# A nanobody against a Streptomyces carrier domain

Our target is a carrier domain-containing protein from Streptomyces, possibly just one domain of the full protein. The site is a largely helical surface with adjoining loops, where hydrophobic side chains lie among polar and charged ones.

Here is the target: MTTGPLTGGTTEAGTTAADAAGPYPARIAELWSAALGTPVTAAGHDFFADGGDSFQAALATATVRREWGLEITVQLLIDHPVLREYAERVARLVDER

And here is the starting nanobody: QVQLVESGGGLVQAGGSLRLSCAASGRTSSINYLAWFRQAPGKEREFVAAVSRGGKTYYADSVKGRFTISRDNAKNTVFLQMNSLKPEDTAVYYCAAFVLYISGGPLDVDIYWGQGTQVTVSS

The two are predicted to dock like this:
Amino acid sequence: MTTGPLTGGTTEAGTTAADAAGPYPARIAELWSAALGTPVTAAGHDFFADGGDSFQAALATATVRREWGLEITVQLLIDHPVLREYAERVARLVDER
Amino acid sequence: QVQLVESGGGLVQAGGSLRLSCAASGRTSSINYLAWFRQAPGKEREFVAAVSRGGKTYYADSVKGRFTISRDNAKNTVFLQMNSLKPEDTAVYYCAAFVLYISGGPLDVDIYWGQGTQVTVSS
Repeated sequence: MTTGPLTGGTTEAGTTAADAAGPYPARIAELWSAALGTPVTAAGHDFFADGGDSFQAALATATVRREWGLEITVQLLIDHPVLREYAERVARLVDER
Repeated sequence: QVQLVESGGGLVQAGGSLRLSCAASGRTSSINYLAWFRQAPGKEREFVAAVSRGGKTYYADSVKGRFTISRDNAKNTVFLQMNSLKPEDTAVYYCAAFVLYISGGPLDVDIYWGQGTQVTVSS
């Protein structure tokens, strides 16, 4: 009896890349906080504005890479250092896999 | 490629001290940072400390003031001096080498890992 998933599939079928992007800022904020050793709570938070350096950027990148199985590089964070923008890029990359 | 071998783990009473060592070999001139991570049973591997080639140090808040990282560039060896040890420090400690590079495009990082050394802090 596997026909029940169609109703649950409506929820899954209604999910798009944009919908899947919703939780990324919160989780990425947690990962950035761990790498920086300071809280990251605002969508406008700039990774480097609080003194983030190349090591912390590499650590954050490795952690995000592991979290979603992405082949992102440190350059993504350098090019998009604001949490909201970074999270949007990560969500798009997850969708494109 | 980079190979890392940790040593110095063991059993120690709370409040005691232990010194970990990690010897790097292979393409060691490419290493930008040497680091220590740890993994307690049932938990994710977490950052402990790192040191750059130039001697800049980084510490997790949970170990600041108790742990000291240092490196000997001539011997390609990194050390972690762990003082005032707590039972919460019990974990497998891993050495890691961070290699930052530009491959004709985006800046990236490769991370090489050792096999780990067990540290057990008894109360």

Residues are numbered sequentially along each chain, rather than by an antibody convention. All structures and binding effects come from modelling, and none has been tested experimentally. We compare each mutant with the incumbent, the best design so far, and every substitution is in the binder.

## Around the target's Phe55

We begin in CDR2, with tyrosine 58 to asparagine. The tyrosine hydrogen-bonds to the target's Asp53 and rests against that residue, Phe55 and Gln56. The mutant is predicted to bind far worse, and we keep the starting design. No reliable pose emerges. Asparagine can form hydrogen bonds, but probably lacks the reach and breadth of the ring.

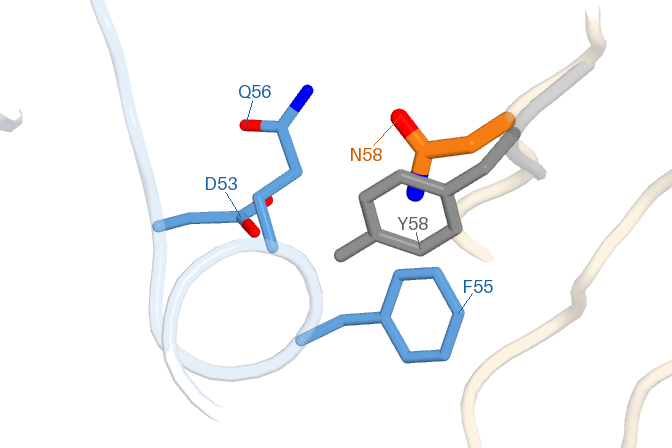
Tyrosine 58 to asparagine, overlaid on the incumbent's pose, with the old side chain gray, the new one orange, and target Asp53, Phe55 and Gln56 blue. Dashes in these pictures mark polar contacts in a single prediction; the text follows the consensus of the predictions, so the two can differ.

Next comes tyrosine 33 to aspartate, in CDR1. This tyrosine hydrogen-bonds to the target's Ser54 and leans on Phe55. Predicted binding is greatly reduced, so the tyrosine stays. The model cannot place the mutant with confidence; a short, charged group is plausibly a poor neighbor for a phenyl ring.

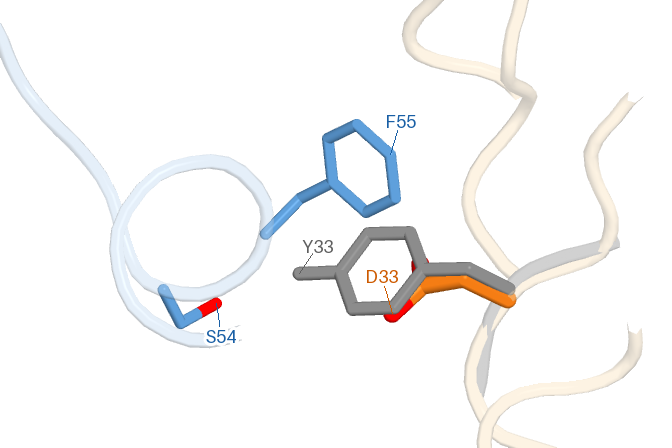
Tyrosine 33 to aspartate, overlaid on the incumbent's pose by target Ser54 and Phe55.

In CDR3, we take phenylalanine 98 to methionine. The ring lies against the target's Phe55, Ala58 and Leu59. The modelled interaction gets much weaker, and we discard the mutant. Its placement is uncertain, but the result suggests that being hydrophobic is not enough here and that shape matters too.

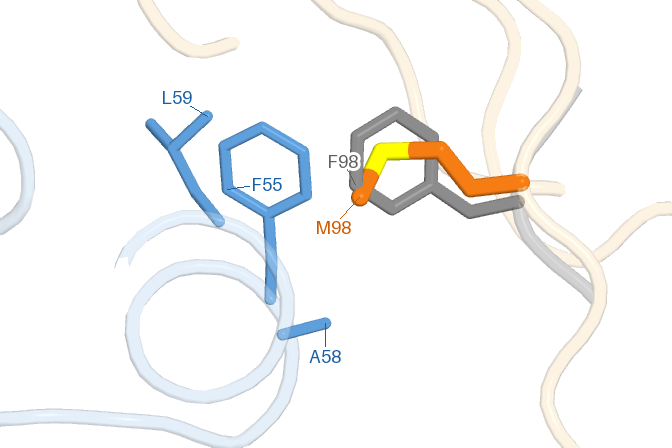
Phenylalanine 98 to methionine, with target Phe55, Ala58 and Leu59.

Now consider alanine 50 to asparagine, in CDR2, where the methyl group touches the target's Phe55. This mutant is predicted to bind much worse, so we keep alanine. There is no dependable pose to inspect, though a larger, polar side chain may well crowd a snug hydrophobic contact.

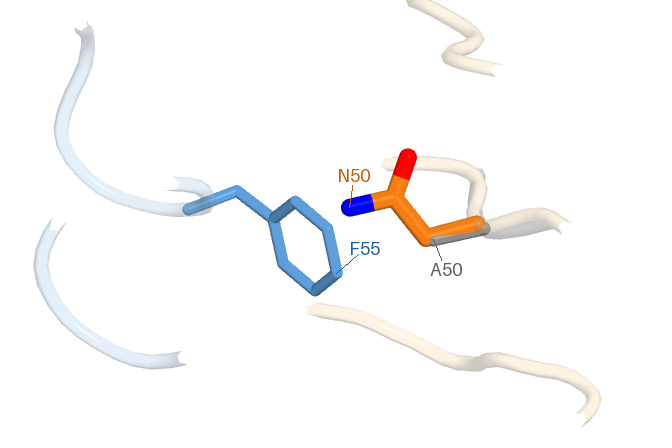
Alanine 50 to asparagine, overlaid on the incumbent's pose by target Phe55.

The next mutant combines phenylalanine 98 to valine with aspartate 108 to lysine. The ring covers the target's Phe55, Ala58 and Leu59, while the aspartate forms a salt bridge with Arg65 and touches Thr73. Predicted binding drops sharply, and neither substitution is kept. The pose is unresolved. Valine offers less surface and lysine could repel the arginine, but we cannot separate their effects.

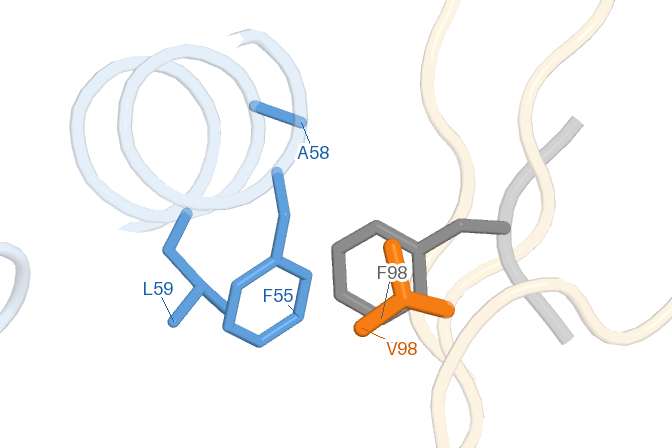
Phenylalanine 98 to valine in the double mutant, with target Phe55, Ala58 and Leu59.

Another pair is tyrosine 33 to arginine and aspartate 108 to glutamate. The original residues meet the target at Ser54 and Phe55, and at Arg65 and Thr73, respectively. The modelled interaction is far weaker, leaving the starting design as incumbent. Again we have no trustworthy pose. Losing the ring, lengthening the acid, or both could be responsible.

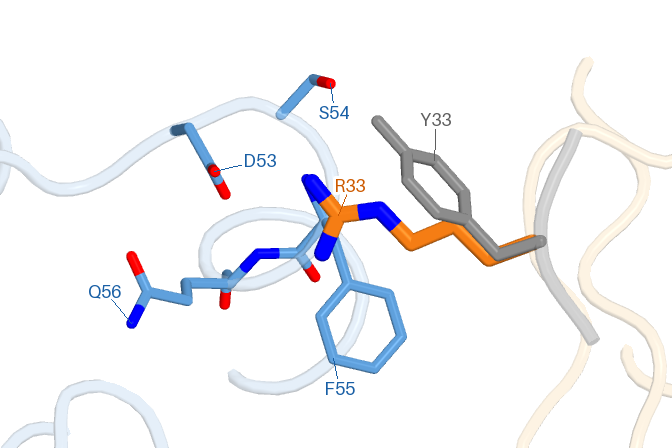
Tyrosine 33 to arginine in the double mutant, overlaid on the incumbent's pose by target Asp53, Ser54, Phe55 and Gln56.

## The surface from Ala58 to Val74

Further along CDR3 we have valine 109 to phenylalanine. The valine sits against the target's Ala58 and Val74. The mutant is predicted to bind better and becomes the incumbent. The ring keeps those partners and also reaches Thr61, Ala62 and Arg65, probably filling space that valine leaves open. The gain comes even though binder Glu44 loses its salt bridge to target Arg66, and binder Leu107 its backbone-to-backbone hydrogen bonds with Val74 and Gln75.

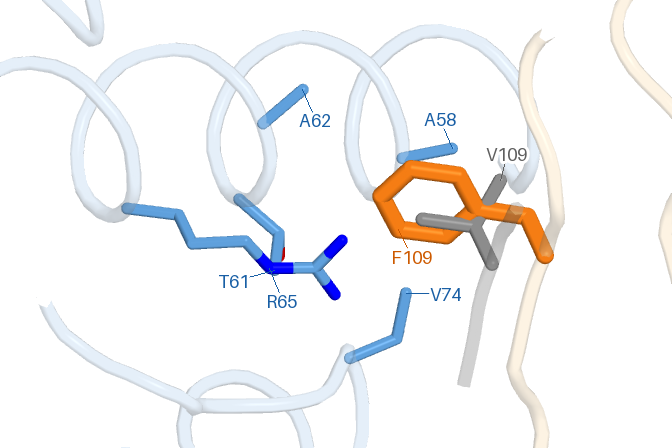
Valine 109 to phenylalanine, with target Ala58, Thr61, Ala62, Arg65 and Val74.

At the same position, we take phenylalanine 109 to glutamate, replacing the ring that spans the target from Ala58 to Arg65 and Val74. Predicted binding is much reduced, and phenylalanine stays. No convincing pose is found. Although an arginine is close by, this patch seems to favor nonpolar bulk over a complementary charge.

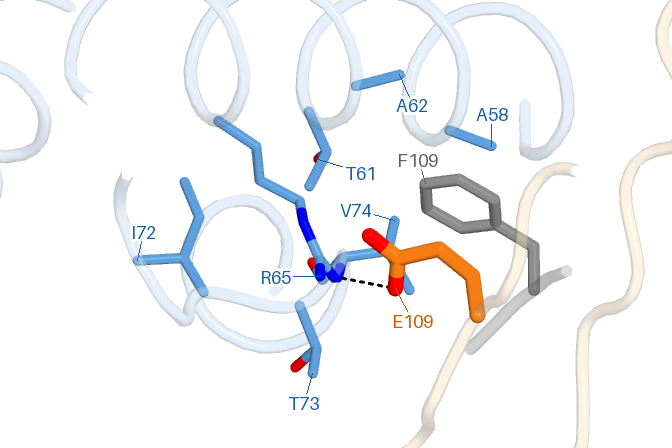
Phenylalanine 109 to glutamate, with target Ala58, Thr61, Ala62, Arg65, Ile72, Thr73 and Val74.

## CDR3 and CDR2 along the edges of the site

We turn to leucine 100 to lysine. This CDR3 leucine only grazes the target's Ser54 and Ala58. The modelled interaction weakens greatly, so the incumbent stands. The mutant has no well-defined pose; perhaps a charge here is shielded from water with no partner to compensate.

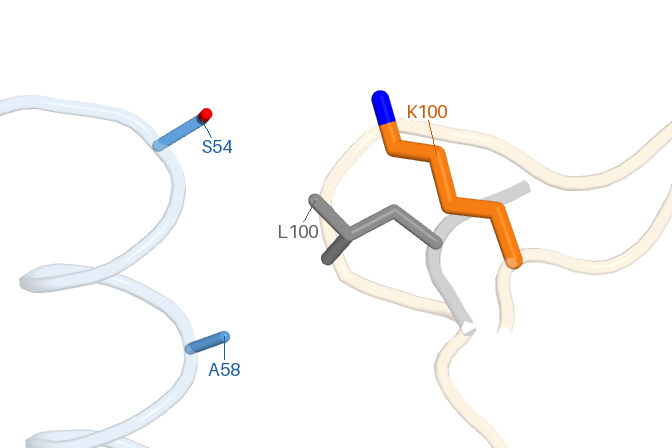
Leucine 100 to lysine, overlaid on the incumbent's pose by target Ser54 and Ala58.

Then comes leucine 100 to asparagine, at that same light contact with Ser54 and Ala58. It is predicted to bind far worse, and we drop it. This mutant cannot be placed reliably either. Since asparagine is neutral, the likelier common cause is the loss of hydrophobic character.

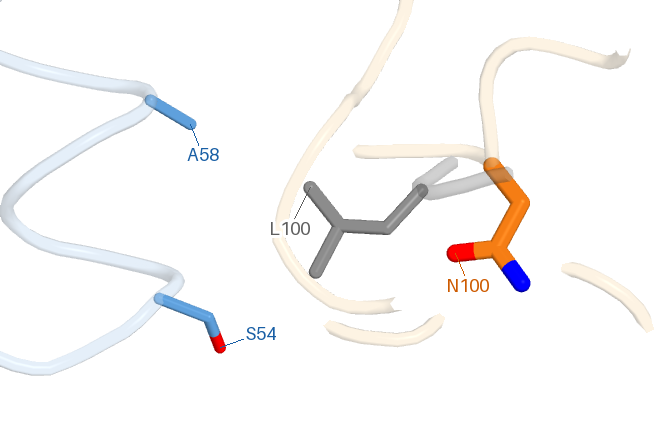
Leucine 100 to asparagine, overlaid on the incumbent's pose by target Ser54 and Ala58.

Now we take aspartate 108 to glutamine, replacing the residue that pairs with the target's Arg65 and touches Thr73. Predicted binding falls steeply, and the aspartate remains. The pose is too uncertain to read. Glutamine is both longer and uncharged, and this mutant alone cannot tell us which matters.

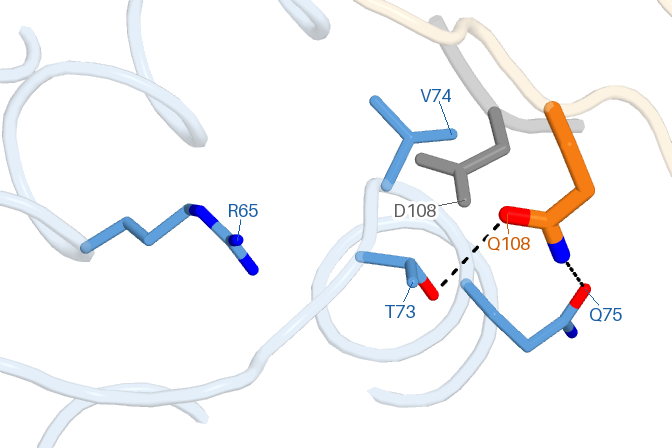
Aspartate 108 to glutamine, with target Arg65, Thr73, Val74 and Gln75.

We revisit tyrosine 58 to asparagine, now with Phe109 in place. The tyrosine still hydrogen-bonds to the target's Asp53 and covers Phe55 and Gln56. The mutant is again predicted to bind much worse and is set aside. With no credible pose, it appears that extra packing in CDR3 cannot make up for this ring.

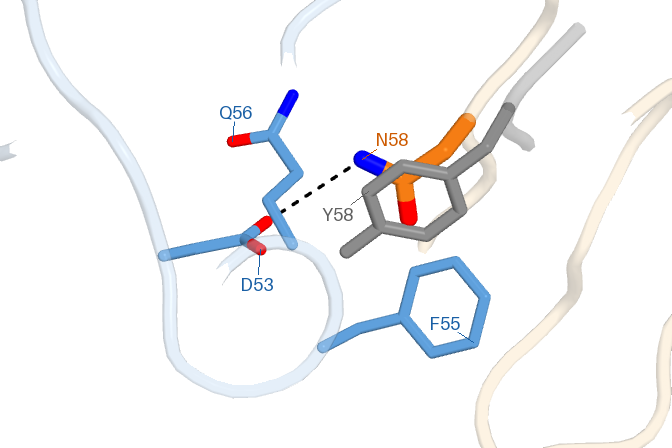
Tyrosine 58 to asparagine, with target Asp53, Phe55 and Gln56.

Back in CDR3 is proline 106 to isoleucine. In the incumbent, the proline touches the target's Gln75. Predicted binding is improved, and we carry the isoleucine forward. It also touches Gln75; elsewhere, binder Phe98 picks up contact with Leu59, while binder Tyr33 loses its hydrogen bond to Ser54. These contacts offer no clear explanation, though removing proline's backbone constraint may let the loop settle differently.

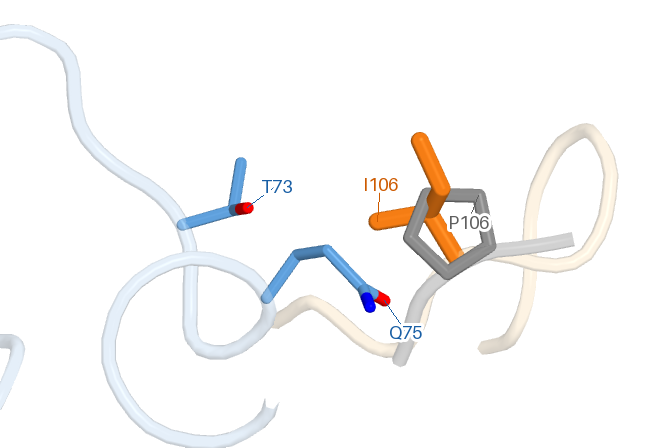
Proline 106 to isoleucine, with target Thr73 and Gln75.

Next is leucine 100 to phenylalanine, where the leucine now just brushes the target's Ser54. The modelled interaction gets stronger, giving us a new incumbent. The ring lies against both Ser54 and Ala58, consistent with a hydrophobic position that has room to spare. Binder Tyr33 regains its bond to Ser54, Ile106 reaches Thr73, and Leu107 recovers its backbone pairing with Gln75. Meanwhile, binder Glu44 and Arg45 lose polar links to target Arg27 and Arg66, respectively, and Phe98 leaves Leu59.

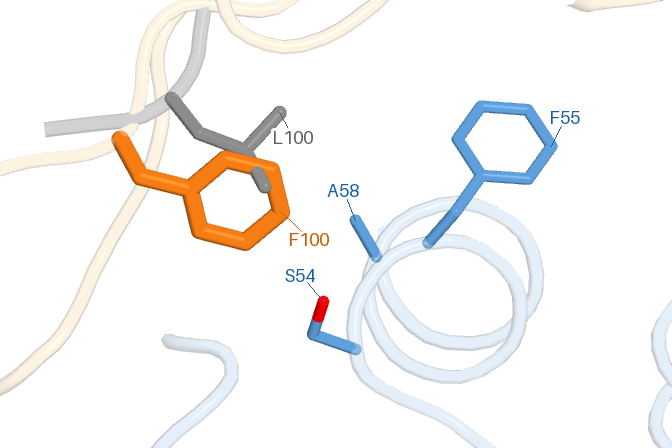
Leucine 100 to phenylalanine, with target Ser54, Phe55 and Ala58.

## CDR3 facing Phe55 and Arg65

Consider aspartate 108 to asparagine. The aspartate forms a salt bridge with the target's Arg65, touches Thr73 and hydrogen-bonds to the backbone of Val74. Predicted binding is essentially unchanged, so the incumbent stays. Asparagine hydrogen-bonds to Arg65 and keeps Thr73, but drops the bond to Val74. Set beside glutamine, this suggests that length matters more than charge, although the two are tested in different backgrounds.

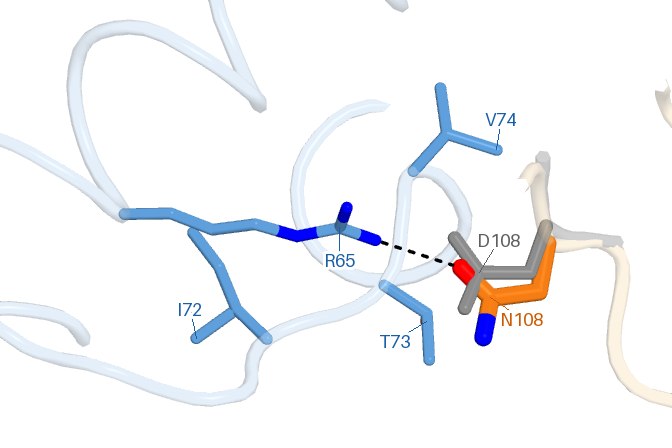
Aspartate 108 to asparagine, with target Arg65, Ile72, Thr73 and Val74.

We move to phenylalanine 98 to isoleucine. The ring now contacts the target's Phe55 and Ala58. The modelled interaction holds about level, and we keep phenylalanine. Isoleucine retains only Phe55, while binder Tyr33 gains a hydrogen bond to that residue's backbone. A ring is apparently dispensable here, perhaps because the packing added since the methionine mutant makes the position more forgiving.

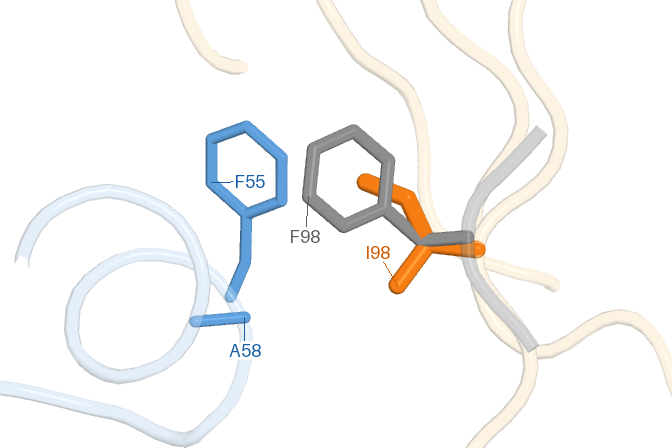
Phenylalanine 98 to isoleucine, with target Phe55 and Ala58.

Then we have phenylalanine 98 to tyrosine, adding a hydroxyl to the ring that meets Phe55 and Ala58. This mutant is predicted to bind worse and is not kept. Its contacts are the same, so they do not explain the loss. The hydroxyl may be unwelcome in these nonpolar surroundings.

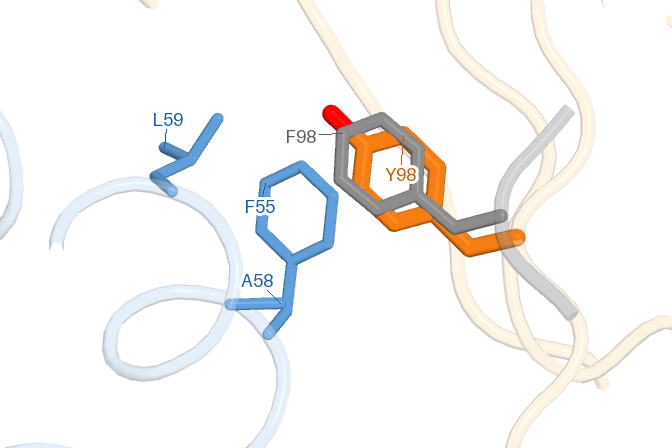
Phenylalanine 98 to tyrosine, with target Phe55, Ala58 and Leu59.

Here we combine isoleucine 102 to serine with aspartate 108 to asparagine. The isoleucine has no lasting contact with the target, while the aspartate engages Arg65, Thr73 and Val74. Predicted binding is improved, and both substitutions go forward. Asn108 again hydrogen-bonds to Arg65 and touches Thr73; Ser102 makes no consistent contact. Because asparagine alone makes little difference, the gain seems to need the serine, by itself or in combination. The contacts do not show why.

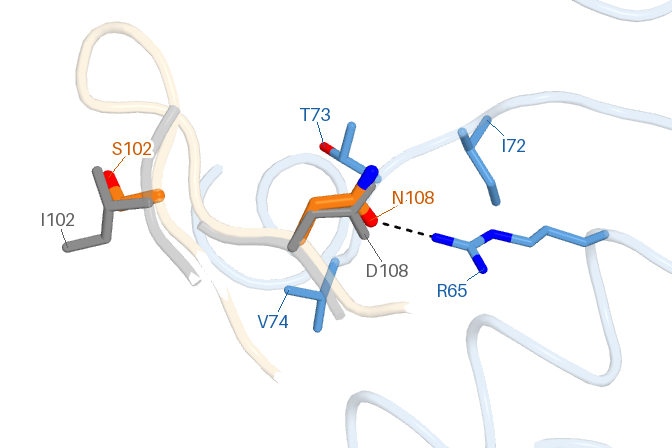
Aspartate 108 to asparagine and isoleucine 102 to serine, with target Arg65, Ile72, Thr73 and Val74.

## The whole interface

That double mutant is our best design overall. It differs from the start by Phe100, Ser102, Ile106, Asn108 and Phe109, all in CDR3. It is predicted to bind far better, with a confidently modelled interface.

Its sequence is: QVQLVESGGGLVQAGGSLRLSCAASGRTSSINYLAWFRQAPGKEREFVAAVSRGGKTYYADSVKGRFTISRDNAKNTVFLQMNSLKPEDTAVYYCAAFVFYSSGGILNFDIYWGQGTQVTVSS

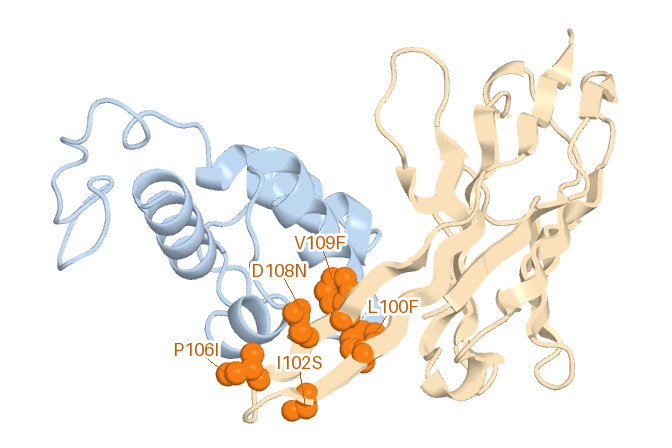
The final complex, with the target pale blue, the binder pale orange, and side chains that differ from the start as orange spheres.

So what does this target want? The predictions favor a hydrophobic enclosure around its Phe55, built from binder Tyr33, Phe47, Ala50, Tyr58 and Phe98. The tyrosines add hydrogen bonds to Ser54 and Asp53, and position 98 takes phenylalanine or, in the later background, isoleucine. Binder Phe37 and Phe47 cover Leu59, and Lys56 pairs with Asp53, though none of those binder residues is varied here.

In CDR3, the predictions favor phenylalanine at 100, against the target's Ser54 and Ala58, and at 109, across the patch from Ala58 to Val74. They also favor isoleucine at 106 beside Gln75, with Leu107 next door touching Val74 and Ile78, and a short aspartate or asparagine at 108 facing Arg65. Serine at 102 appears helpful alongside Asn108.

The predictions argue against trading the tyrosines at 33 and 58 for short polar residues, and against asparagine at 50, methionine or tyrosine at 98, lysine or asparagine at 100, glutamine at 108, and glutamate at 109. On the whole, they favor well-fitted nonpolar packing, even when a peripheral salt bridge is lost along the way.